# Designing a minibinder for a Suillus plorans DUF6532 protein

The target is a DUF6532 domain-containing protein from Suillus plorans.

Target sequence: MVASLADMRRALKVHALNTVPLGYSLRLPLFSLLDEAAHKRDTIQTLLDGGRYLHLYEQTVDDVDIERLLENEVLVNMVIDVLIGGWDANLEGPMDRVFASCGAAIYCVLYAHRTGRFTDVSVNSATFDDAYQDIMAIVRTIRASDVLSARFDGVQQQVGLRVANH

Starting binder sequence: MKITKEIASQLLELVKTGAIDGEGPSRVHKKWILKNVTKAAMEEKDPIFLETAEALAKRFGLEKVFEAYKKEYS

Co-folded model of the target and the binder:
Amino acid sequence: MVASLADMRRALKVHALNTVPLGYSLRLPLFSLLDEAAHKRDTIQTLLDGGRYLHLYEQTVDDVDIERLLENEVLVNMVIDVLIGGWDANLEGPMDRVFASCGAAIYCVLYAHRTGRFTDVSVNSATFDDAYQDIMAIVRTIRASDVLSARFDGVQQQVGLRVANH
Amino acid sequence: MKITKEIASQLLELVKTGAIDGEGPSRVHKKWILKNVTKAAMEEKDPIFLETAEALAKRFGLEKVFEAYKKEYS
């Protein structure tokens, strides 16, 4: 089986297409009087701003969000699924590239829905590659800090345990 | 989203009857609904908008979020 980069991007995108709408609450349940397209636009605008879709924000008692870089549940669960499925055949080294590739696929799907309706324009390789490079820049910032790097290693270790125990 | 008086009235009725809970909105949905109604309350003079925003905030347990939105749109 030949696993080209284009084939991998397509597989990642298909997975993200199926998981992103539910994972980020993009569908507005049951309010026929409310505008689901407006909800999608607003929600995706928030998620894309500052890469919020990549991170986990823990609510504190005093309204201060704790930002946990690259720990968003949709992202982490996708990394786990990719590793279980063996889709990472062409991604060598630590999981850093798997996280960036999954995040890029998620970005493409969020971008495709950003107007409130699905627009297939975002599936081209340039959109994926740009998002991938932006996320790898975040990874490099993490790796430049001993504290953040150790936290990210811990996240990857937990991902590895969940993959081994599936 | 533009919140009309009709929409605000219908949301208020859903809060008063408890039907709004039965649809299972997530916290993301609840915050979005409250944000739009609060914006309408700060932009419009009709008291239905503020009454609805207050009822939503109380029902959803988002009173601190509601105060933040009022500051944002004031």
């Amino acid at each position: 089986m030949v696993a080209s980069l284009a084939d991998m991007r397509r597989a990642l995108k298909v997975h993200a297409l199926n998981t992103v709408p539910l994972g980020y609450s993009l569908r507005l349940p049951l309010f026929s009087l409310l505008d689901e397209a407006a909800h999608k636009r607003d929600t995706i605008q928030t998620l894309l701003d500052g890469g919020r879709y990549l991170h986990l924000y823990e609510q504190t008692v005093d309204d201060v969000d704790i930002e946990r870089l690259l720990e968003n549940e949709v992202l982490v669960n996708m990394v786990i699924d990719v590793l279980i499925g063996g889709w990472d055949a062409n991604l060598e080294g630590p999981m850093d590239r798997v996280f960036a590739s999954c995040g890029a696929a998620i970005y493409c799907v969020l971008y495709a829905h950003r107007t409130g309706r699905f627009t297939d324009v975002s599936v081209n390789s340039a959109t994926f590659d740009d998002a991938y490079q932006d996320i790898m820049a975040i990874v490099r910032t993490i790796r430049a800090s001993d504290v953040l790097s150790a936290r990210f290693d811990g996240v990857q270790q937990q991902v590895g345990l969940r993959v081994a125990n599936h | 989203m533009k919140i009309t008086k009709e929409i605000a009235s219908q949301l208020l009725e859903l809060v008063k009857t408890g039907a709004i809970d039965g649809e299972g909105p997530s916290r993301v949905h609840k915050k979005w609904i409250l944000k739009n109604v609060t914006k309408a309350a700060m932009e419009e003079k009709d008291p239905i908008f503020l009454e609805t925003a207050e009822a939503l905030a109380k029902r959803f347990g988002l009173e601190k979020v509601f105060e933040a939105y009022k500051k944002e749109y004031s």

All structures and binding outcomes here come from computation, and none has been measured.

## I20V+H29M

What happens when the binder's Ile20 becomes valine and its His29 becomes methionine? Predicted binding is greatly reduced, and the starting design remains the running best.

In that design, Ile20 in helix 2 rests against the target's Phe31. His29 in helix 3 hydrogen-bonds to the backbone of target Ser25 and Arg27 and lies against Ser25, Leu28, Pro29 and His39. Methionine cannot donate such bonds, and valine has less reach than isoleucine. The variant has no reliable bound structure, and either substitution could be responsible.

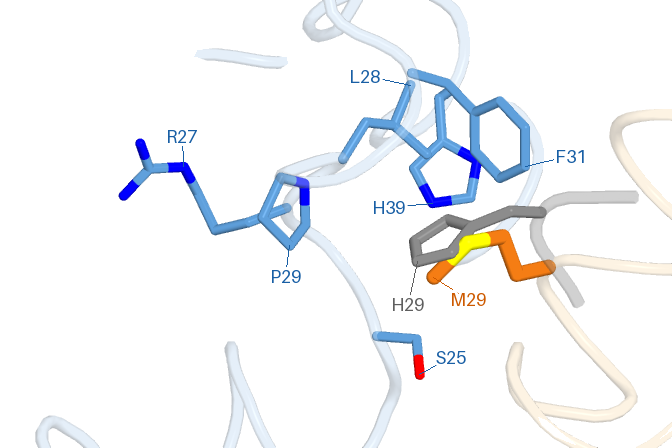
H29M is shown near target Ser25, Arg27, Leu28, Pro29, Phe31 and His39, with the old side chain gray, the new one orange and the target's residues blue. Only one of the repeated predictions is pictured each time, with dashes for its possible hydrogen bonds; a bond that most other predictions lack is treated as absent in the text.

## W32H

How does the binder fare with histidine at position 32? Its predicted binding is sharply reduced.

Trp32 in helix 3 lies against target Leu28, Ala38, His39 and Asp42 and hydrogen-bonds to Asp42. Histidine also has a ring nitrogen that can donate a hydrogen bond, but it is smaller and more polar. No convincing complex emerges, which suggests that the site needs tryptophan's broad surface and reach.

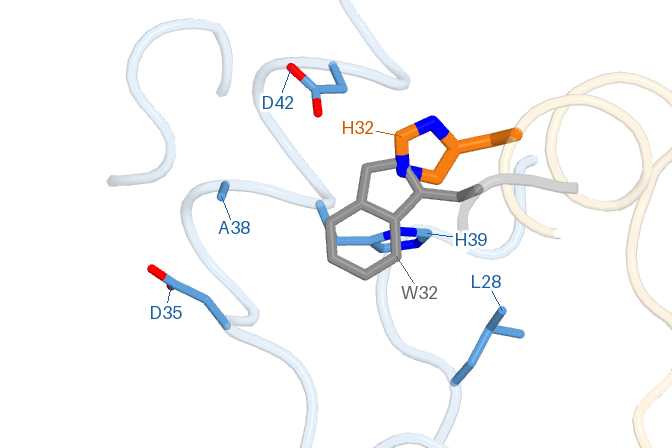
W32H is shown with target Leu28, Asp35, Ala38, His39 and Asp42.

## Q10K+E23Q+K64Q

What is the combined effect of lysine at binder position 10 and glutamine at 23 and 64? Predicted binding is reduced, so none is kept.

In helix 1, Lys10 leans on target Leu33 just as Gln10 does. In helix 2, Glu23 touches target Leu30 and Phe31, whereas Gln23 reaches only Leu30. In helix 5, Lys64 grazes target Val61 and Asp63, and Gln64 makes no lasting contact. The losses at 23 and 64 are possible causes, but this variant cannot separate them from the change at 10.

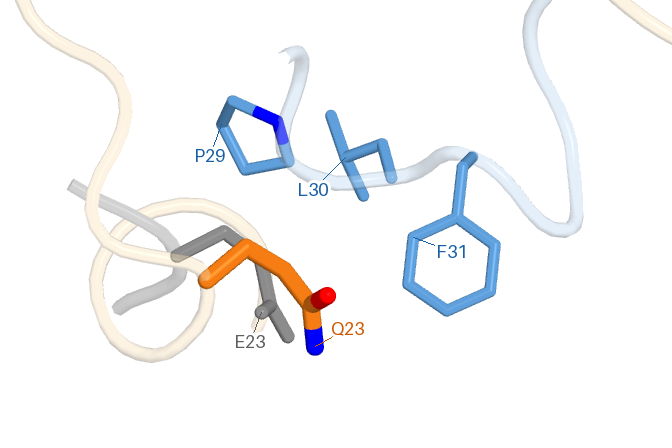
E23Q is shown with target Pro29, Leu30 and Phe31.

## E23R

What does reversing the charge at binder position 23 do? The result is greatly reduced predicted binding.

Arginine replaces the glutamate that sits against target Leu30 and Phe31, and the binder no longer has a dependable placement. Its greater length or positive charge may fit poorly, though contacts with nonpolar residues do not explain a preference for an acid.

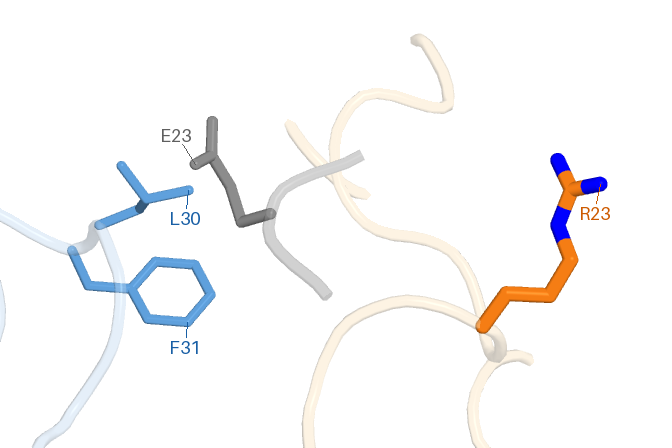
The E23R variant is laid onto the earlier design's pose, beside target Leu30 and Phe31.

## L12K+H29N

What follows from lysine at binder position 12 and asparagine at 29? Predicted binding is greatly improved, and this variant becomes the running best.

Asn29 keeps the hydrogen bond to the backbone of target Arg27 and the contact with Leu28. It gives up histidine's contacts with Ser25 and Pro29, but now hydrogen-bonds to His39. A short amide can both donate and accept hydrogen bonds, which may suit the space between the target's loop and helix.

Position 12 in helix 1 has no persistent target contact as either leucine or lysine. Asn29 offers the more visible explanation, but an indirect effect of Lys12 cannot be excluded.

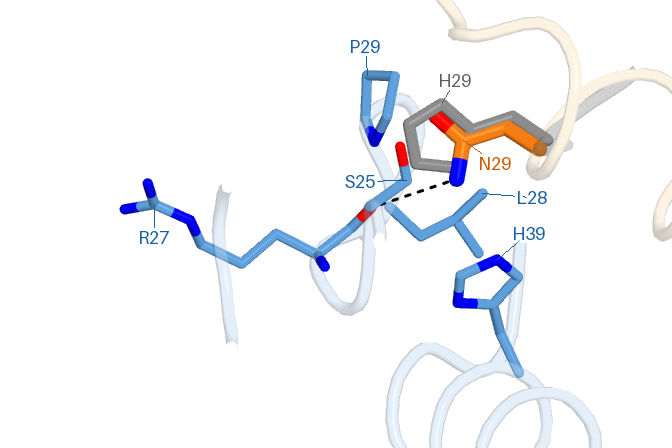
H29N is shown with target Ser25, Arg27, Leu28, Pro29 and His39.

## L11Y

How does tyrosine serve at binder position 11? It leaves predicted binding strongly reduced relative to the new running best.

Leu11 in helix 1 nestles against target Leu33, a natural pairing of aliphatic side chains. With tyrosine, the complex cannot be modelled reliably. The larger, rigid ring and its hydroxyl may crowd this contact or disturb the binder's own packing.

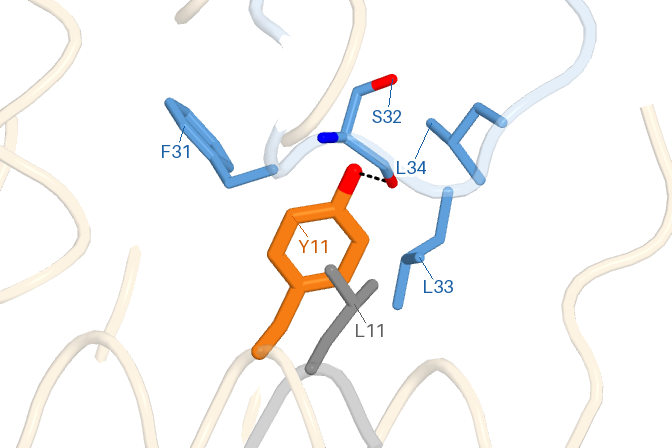
L11Y is shown with target Phe31, Ser32, Leu33 and Leu34.

## I7D

What comes of aspartate at binder position 7? Predicted binding is reduced by a wide margin.

Ile7, one helical turn from Leu11, also presses on target Leu33. Aspartate removes nonpolar surface and brings a charge that is costly to shield from water. That probably explains why no clear binding arrangement remains.

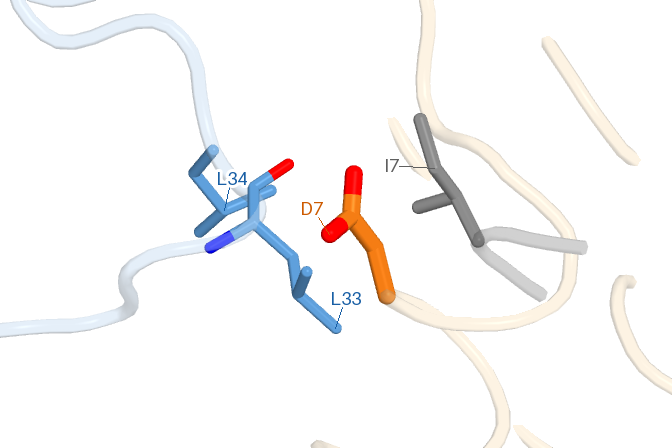
I7D is shown with target Leu33 and Leu34.

## I7D+E23H

What if that aspartate is paired with histidine at binder position 23? Here too, predicted binding is greatly reduced.

In the running best, Ile7 meets target Leu33 and Glu23 meets Leu30. The variant yields no trustworthy complex. Since I7D does this alone, we learn little about His23 except that it does not compensate.

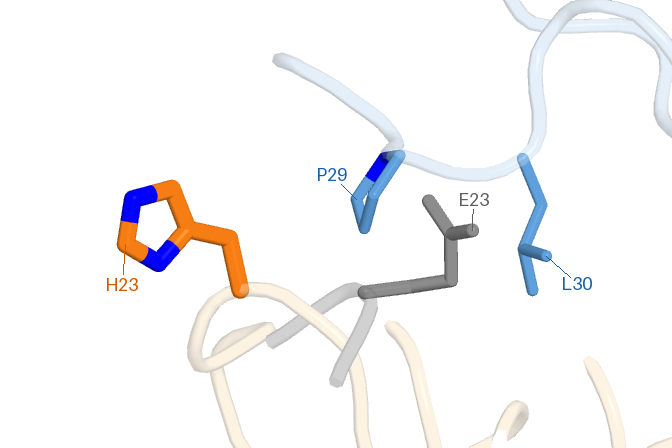
The E23H substitution is shown near target Pro29 and Leu30, with the variant laid onto the earlier design's pose.

## Q10K

What does lysine at binder position 10 do by itself? Predicted binding is improved, and Lys10 joins Lys12 and Asn29 in the running best.

Both glutamine and lysine lie against target Leu33, so the contacts do not explain the gain. Lysine's longer hydrocarbon stem might cover the leucine while its charged tip stays in water. The earlier loss with Q10K+E23Q+K64Q may therefore come from the other substitutions, although that variant also has different residues at 12 and 29.

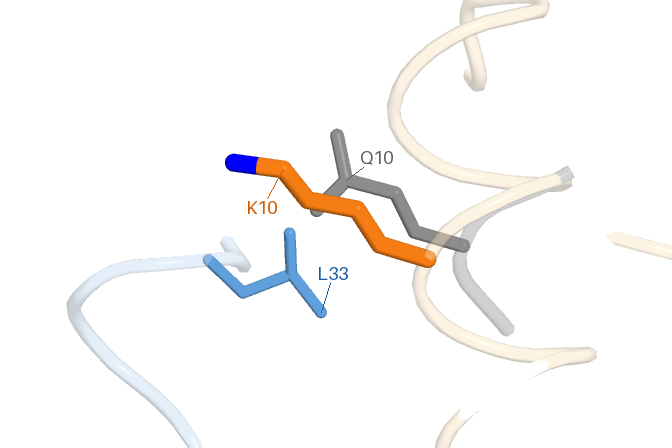
Q10K is shown with target Leu33.

## E23Y+P25L+N29Q

How do tyrosine at 23, leucine at 25 and glutamine at 29 work together in the binder? They give strongly reduced predicted binding.

Tyr23 adds target Pro29 to the Leu30 contact made by glutamate. In the binder's loop, Pro25 only brushes Pro29, while Leu25 settles against both Pro29 and Leu30. Gln29 keeps the Arg27 backbone bond and the Leu28 contact and adds Ser25, but loses the hydrogen bond to His39.

Added contacts evidently do not guarantee a better prediction. Glutamine's extra carbon may misplace the amide, or the loss of Glu23 may matter more.

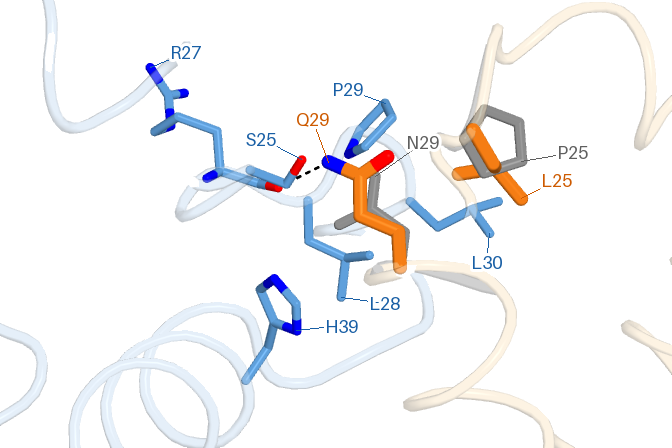
N29Q and P25L are shown with target Ser25, Arg27, Leu28, Pro29, Leu30 and His39.

## P25A+R27F

What is the effect of alanine at binder position 25 with phenylalanine at 27? Predicted binding is sharply reduced.

Pro25 only skims target Pro29, and the binder's Arg27 in helix 3 only skims target Gln59. Such light contacts do not explain why the variant lacks a reliable bound structure. A more flexible loop or an exposed aromatic ring could be responsible.

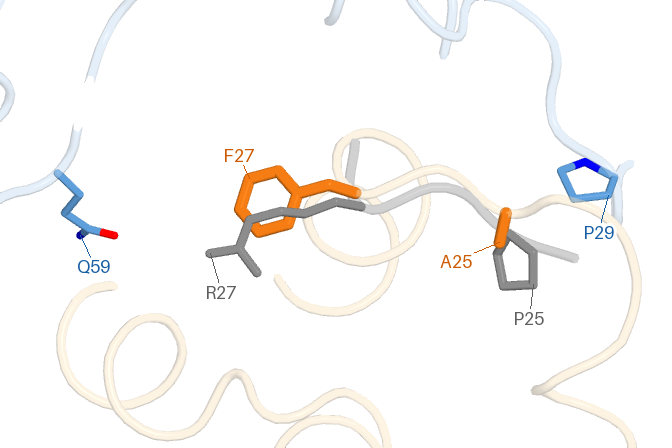
The variant carrying R27F and P25A is laid onto the earlier design's pose, near target Pro29 and Gln59.

## G22A

What does adding a methyl group at binder position 22 do? Predicted binding is essentially unchanged, and the running best keeps its glycine.

Neither residue makes sustained contact with the target from this spot in helix 2. Alanine generally favors helices more than glycine does, but no benefit shows here.

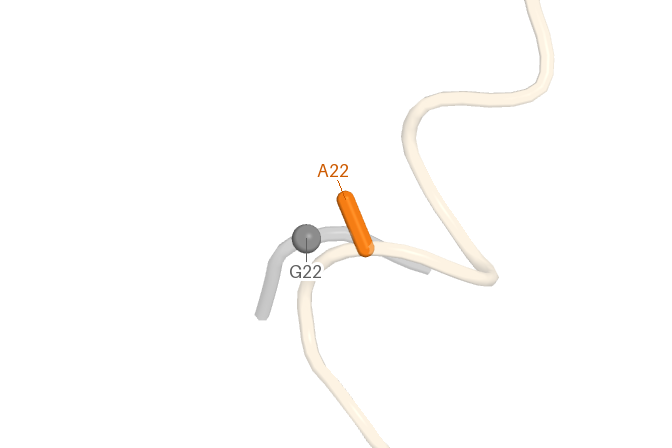
G22A is shown with no target residue close enough to be drawn.

## E23S+P25I

How does the binder respond to serine at 23 and isoleucine at 25? This pair leaves predicted binding greatly reduced.

The short Ser23 loses glutamate's contact with target Leu30. Ile25 lies against Phe31, whereas proline lightly touches Pro29. Leaving Leu30 less covered may be costly, or the branched isoleucine may strain the loop. Neither substitution is tested alone.

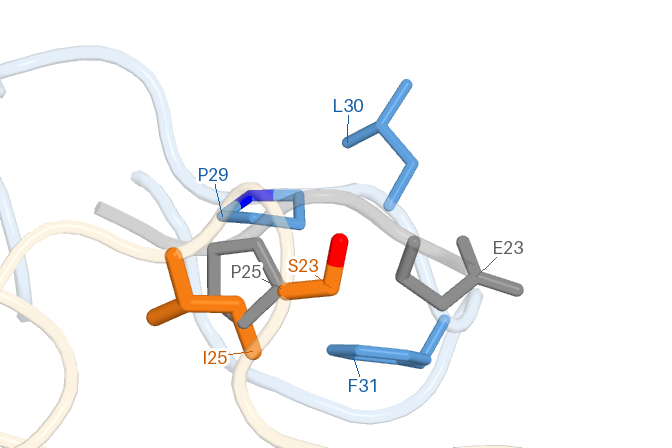
P25I and E23S are shown with target Pro29, Leu30 and Phe31.

## E23F

What happens with phenylalanine at binder position 23? Predicted binding is heavily reduced.

A nonpolar ring might seem a good partner for target Leu30, which Glu23 touches, yet no credible complex forms. Every variant replacing Glu23 fares worse, including the single changes to arginine and phenylalanine. Glutamate's shape and charge may help organize this part of the binder, but its target contacts do not settle the reason.

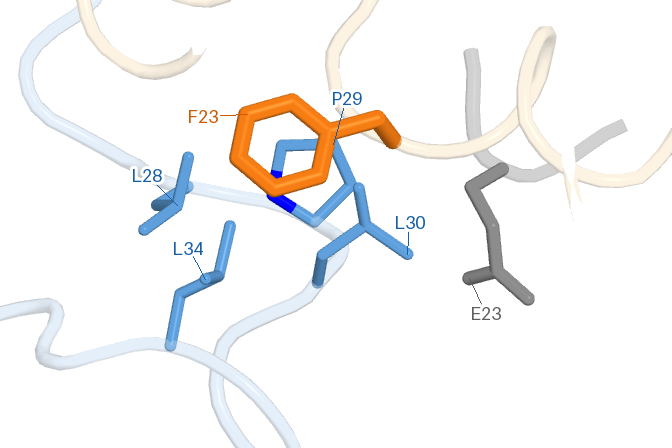
The E23F variant is laid onto the earlier design's pose, near target Leu28, Pro29, Leu30 and Leu34.

## P25L+K64Y+V65R

What results from leucine at binder position 25, tyrosine at 64 and arginine at 65? Predicted binding is improved, and all three enter the running best.

Leu25 again turns proline's glancing touch on target Pro29 into packing against Pro29 and Leu30, now with Glu23 and Asn29 retained. In helix 5, neither Lys64 nor Val65 has a steady target contact beforehand. Tyr64 just reaches target Asp63, and Arg65 forms a salt bridge with it.

Both the nonpolar packing and the charge pairing could help, but their shares are unknown. Leu25 is at least compatible with a gain, which casts suspicion on its partners in E23Y+P25L+N29Q.

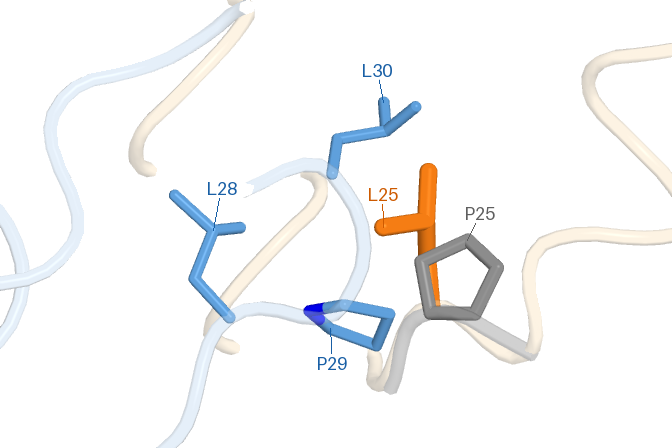
P25L is shown with target Leu28, Pro29 and Leu30.

## I7K+N29Q

What do lysine at binder position 7 and glutamine at 29 bring? Predicted binding is greatly reduced, so neither is carried forward.

The variant has no dependable bound structure. Lysine puts a charge where Ile7 meets target Leu33, as aspartate does in I7D. Glutamine lengthens the side chain that links the target's Arg27 backbone and His39. Either change, or both, could account for the loss.

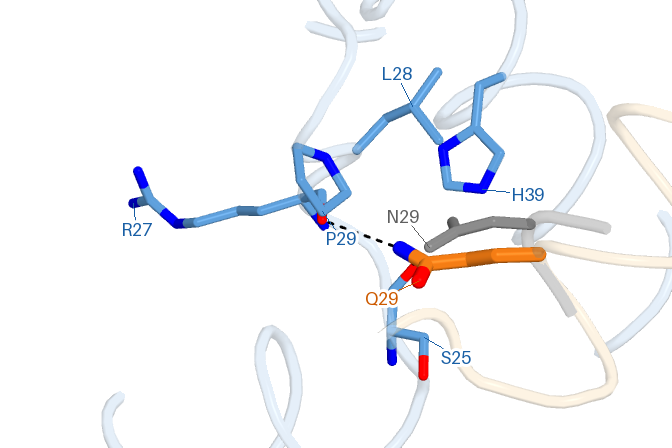
N29Q is shown with target Ser25, Arg27, Leu28, Pro29 and His39.

## The resulting design

The best design overall carries Q10K+L12K+P25L+H29N+K64Y+V65R. Its predicted binding is greatly improved over the start, and its interface is modelled with confidence.

Final binder sequence: MKITKEIASKLKELVKTGAIDGEGLSRVNKKWILKNVTKAAMEEKDPIFLETAEALAKRFGLEYRFEAYKKEYS

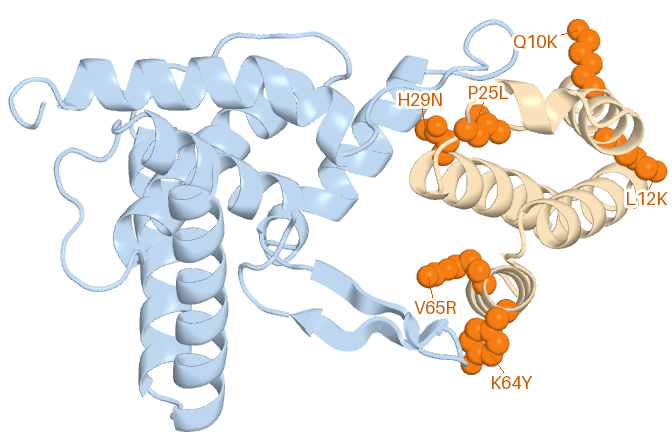
The whole final complex is shown with the target pale blue, the binder pale orange and the side chains that differ from the start as orange spheres.

## What this target wants

The predictions favor covering the target's nonpolar loop residues with well-fitted side chains. Binder Ile7, Leu11 and Lys10 gather around target Leu33, while Glu23 and Leu25 cover Leu30, with Leu25 also reaching Pro29. Binder Met1 and Ile33 meet Leu34, and Val28 meets Ser25, though these positions are never varied.

In helix 3, the predictions favor tryptophan at 32, spanning target Leu28, Leu34, Ala38, His39 and Asp42 and hydrogen-bonding to Asp42. At 29 they favor a short amide that bonds to both the Arg27 backbone and His39. Arginine at 65 supplies a positive partner for target Asp63. The support for Asn29, Leu25 and Arg65 comes only from combined substitutions.

The predictions argue against aspartate at 7, tyrosine at 11, histidine at 32 and replacing Glu23. Lysine at 7, methionine or glutamine at 29, and the pair P25A+R27F also look unfavorable, with less certainty about which substitution is responsible.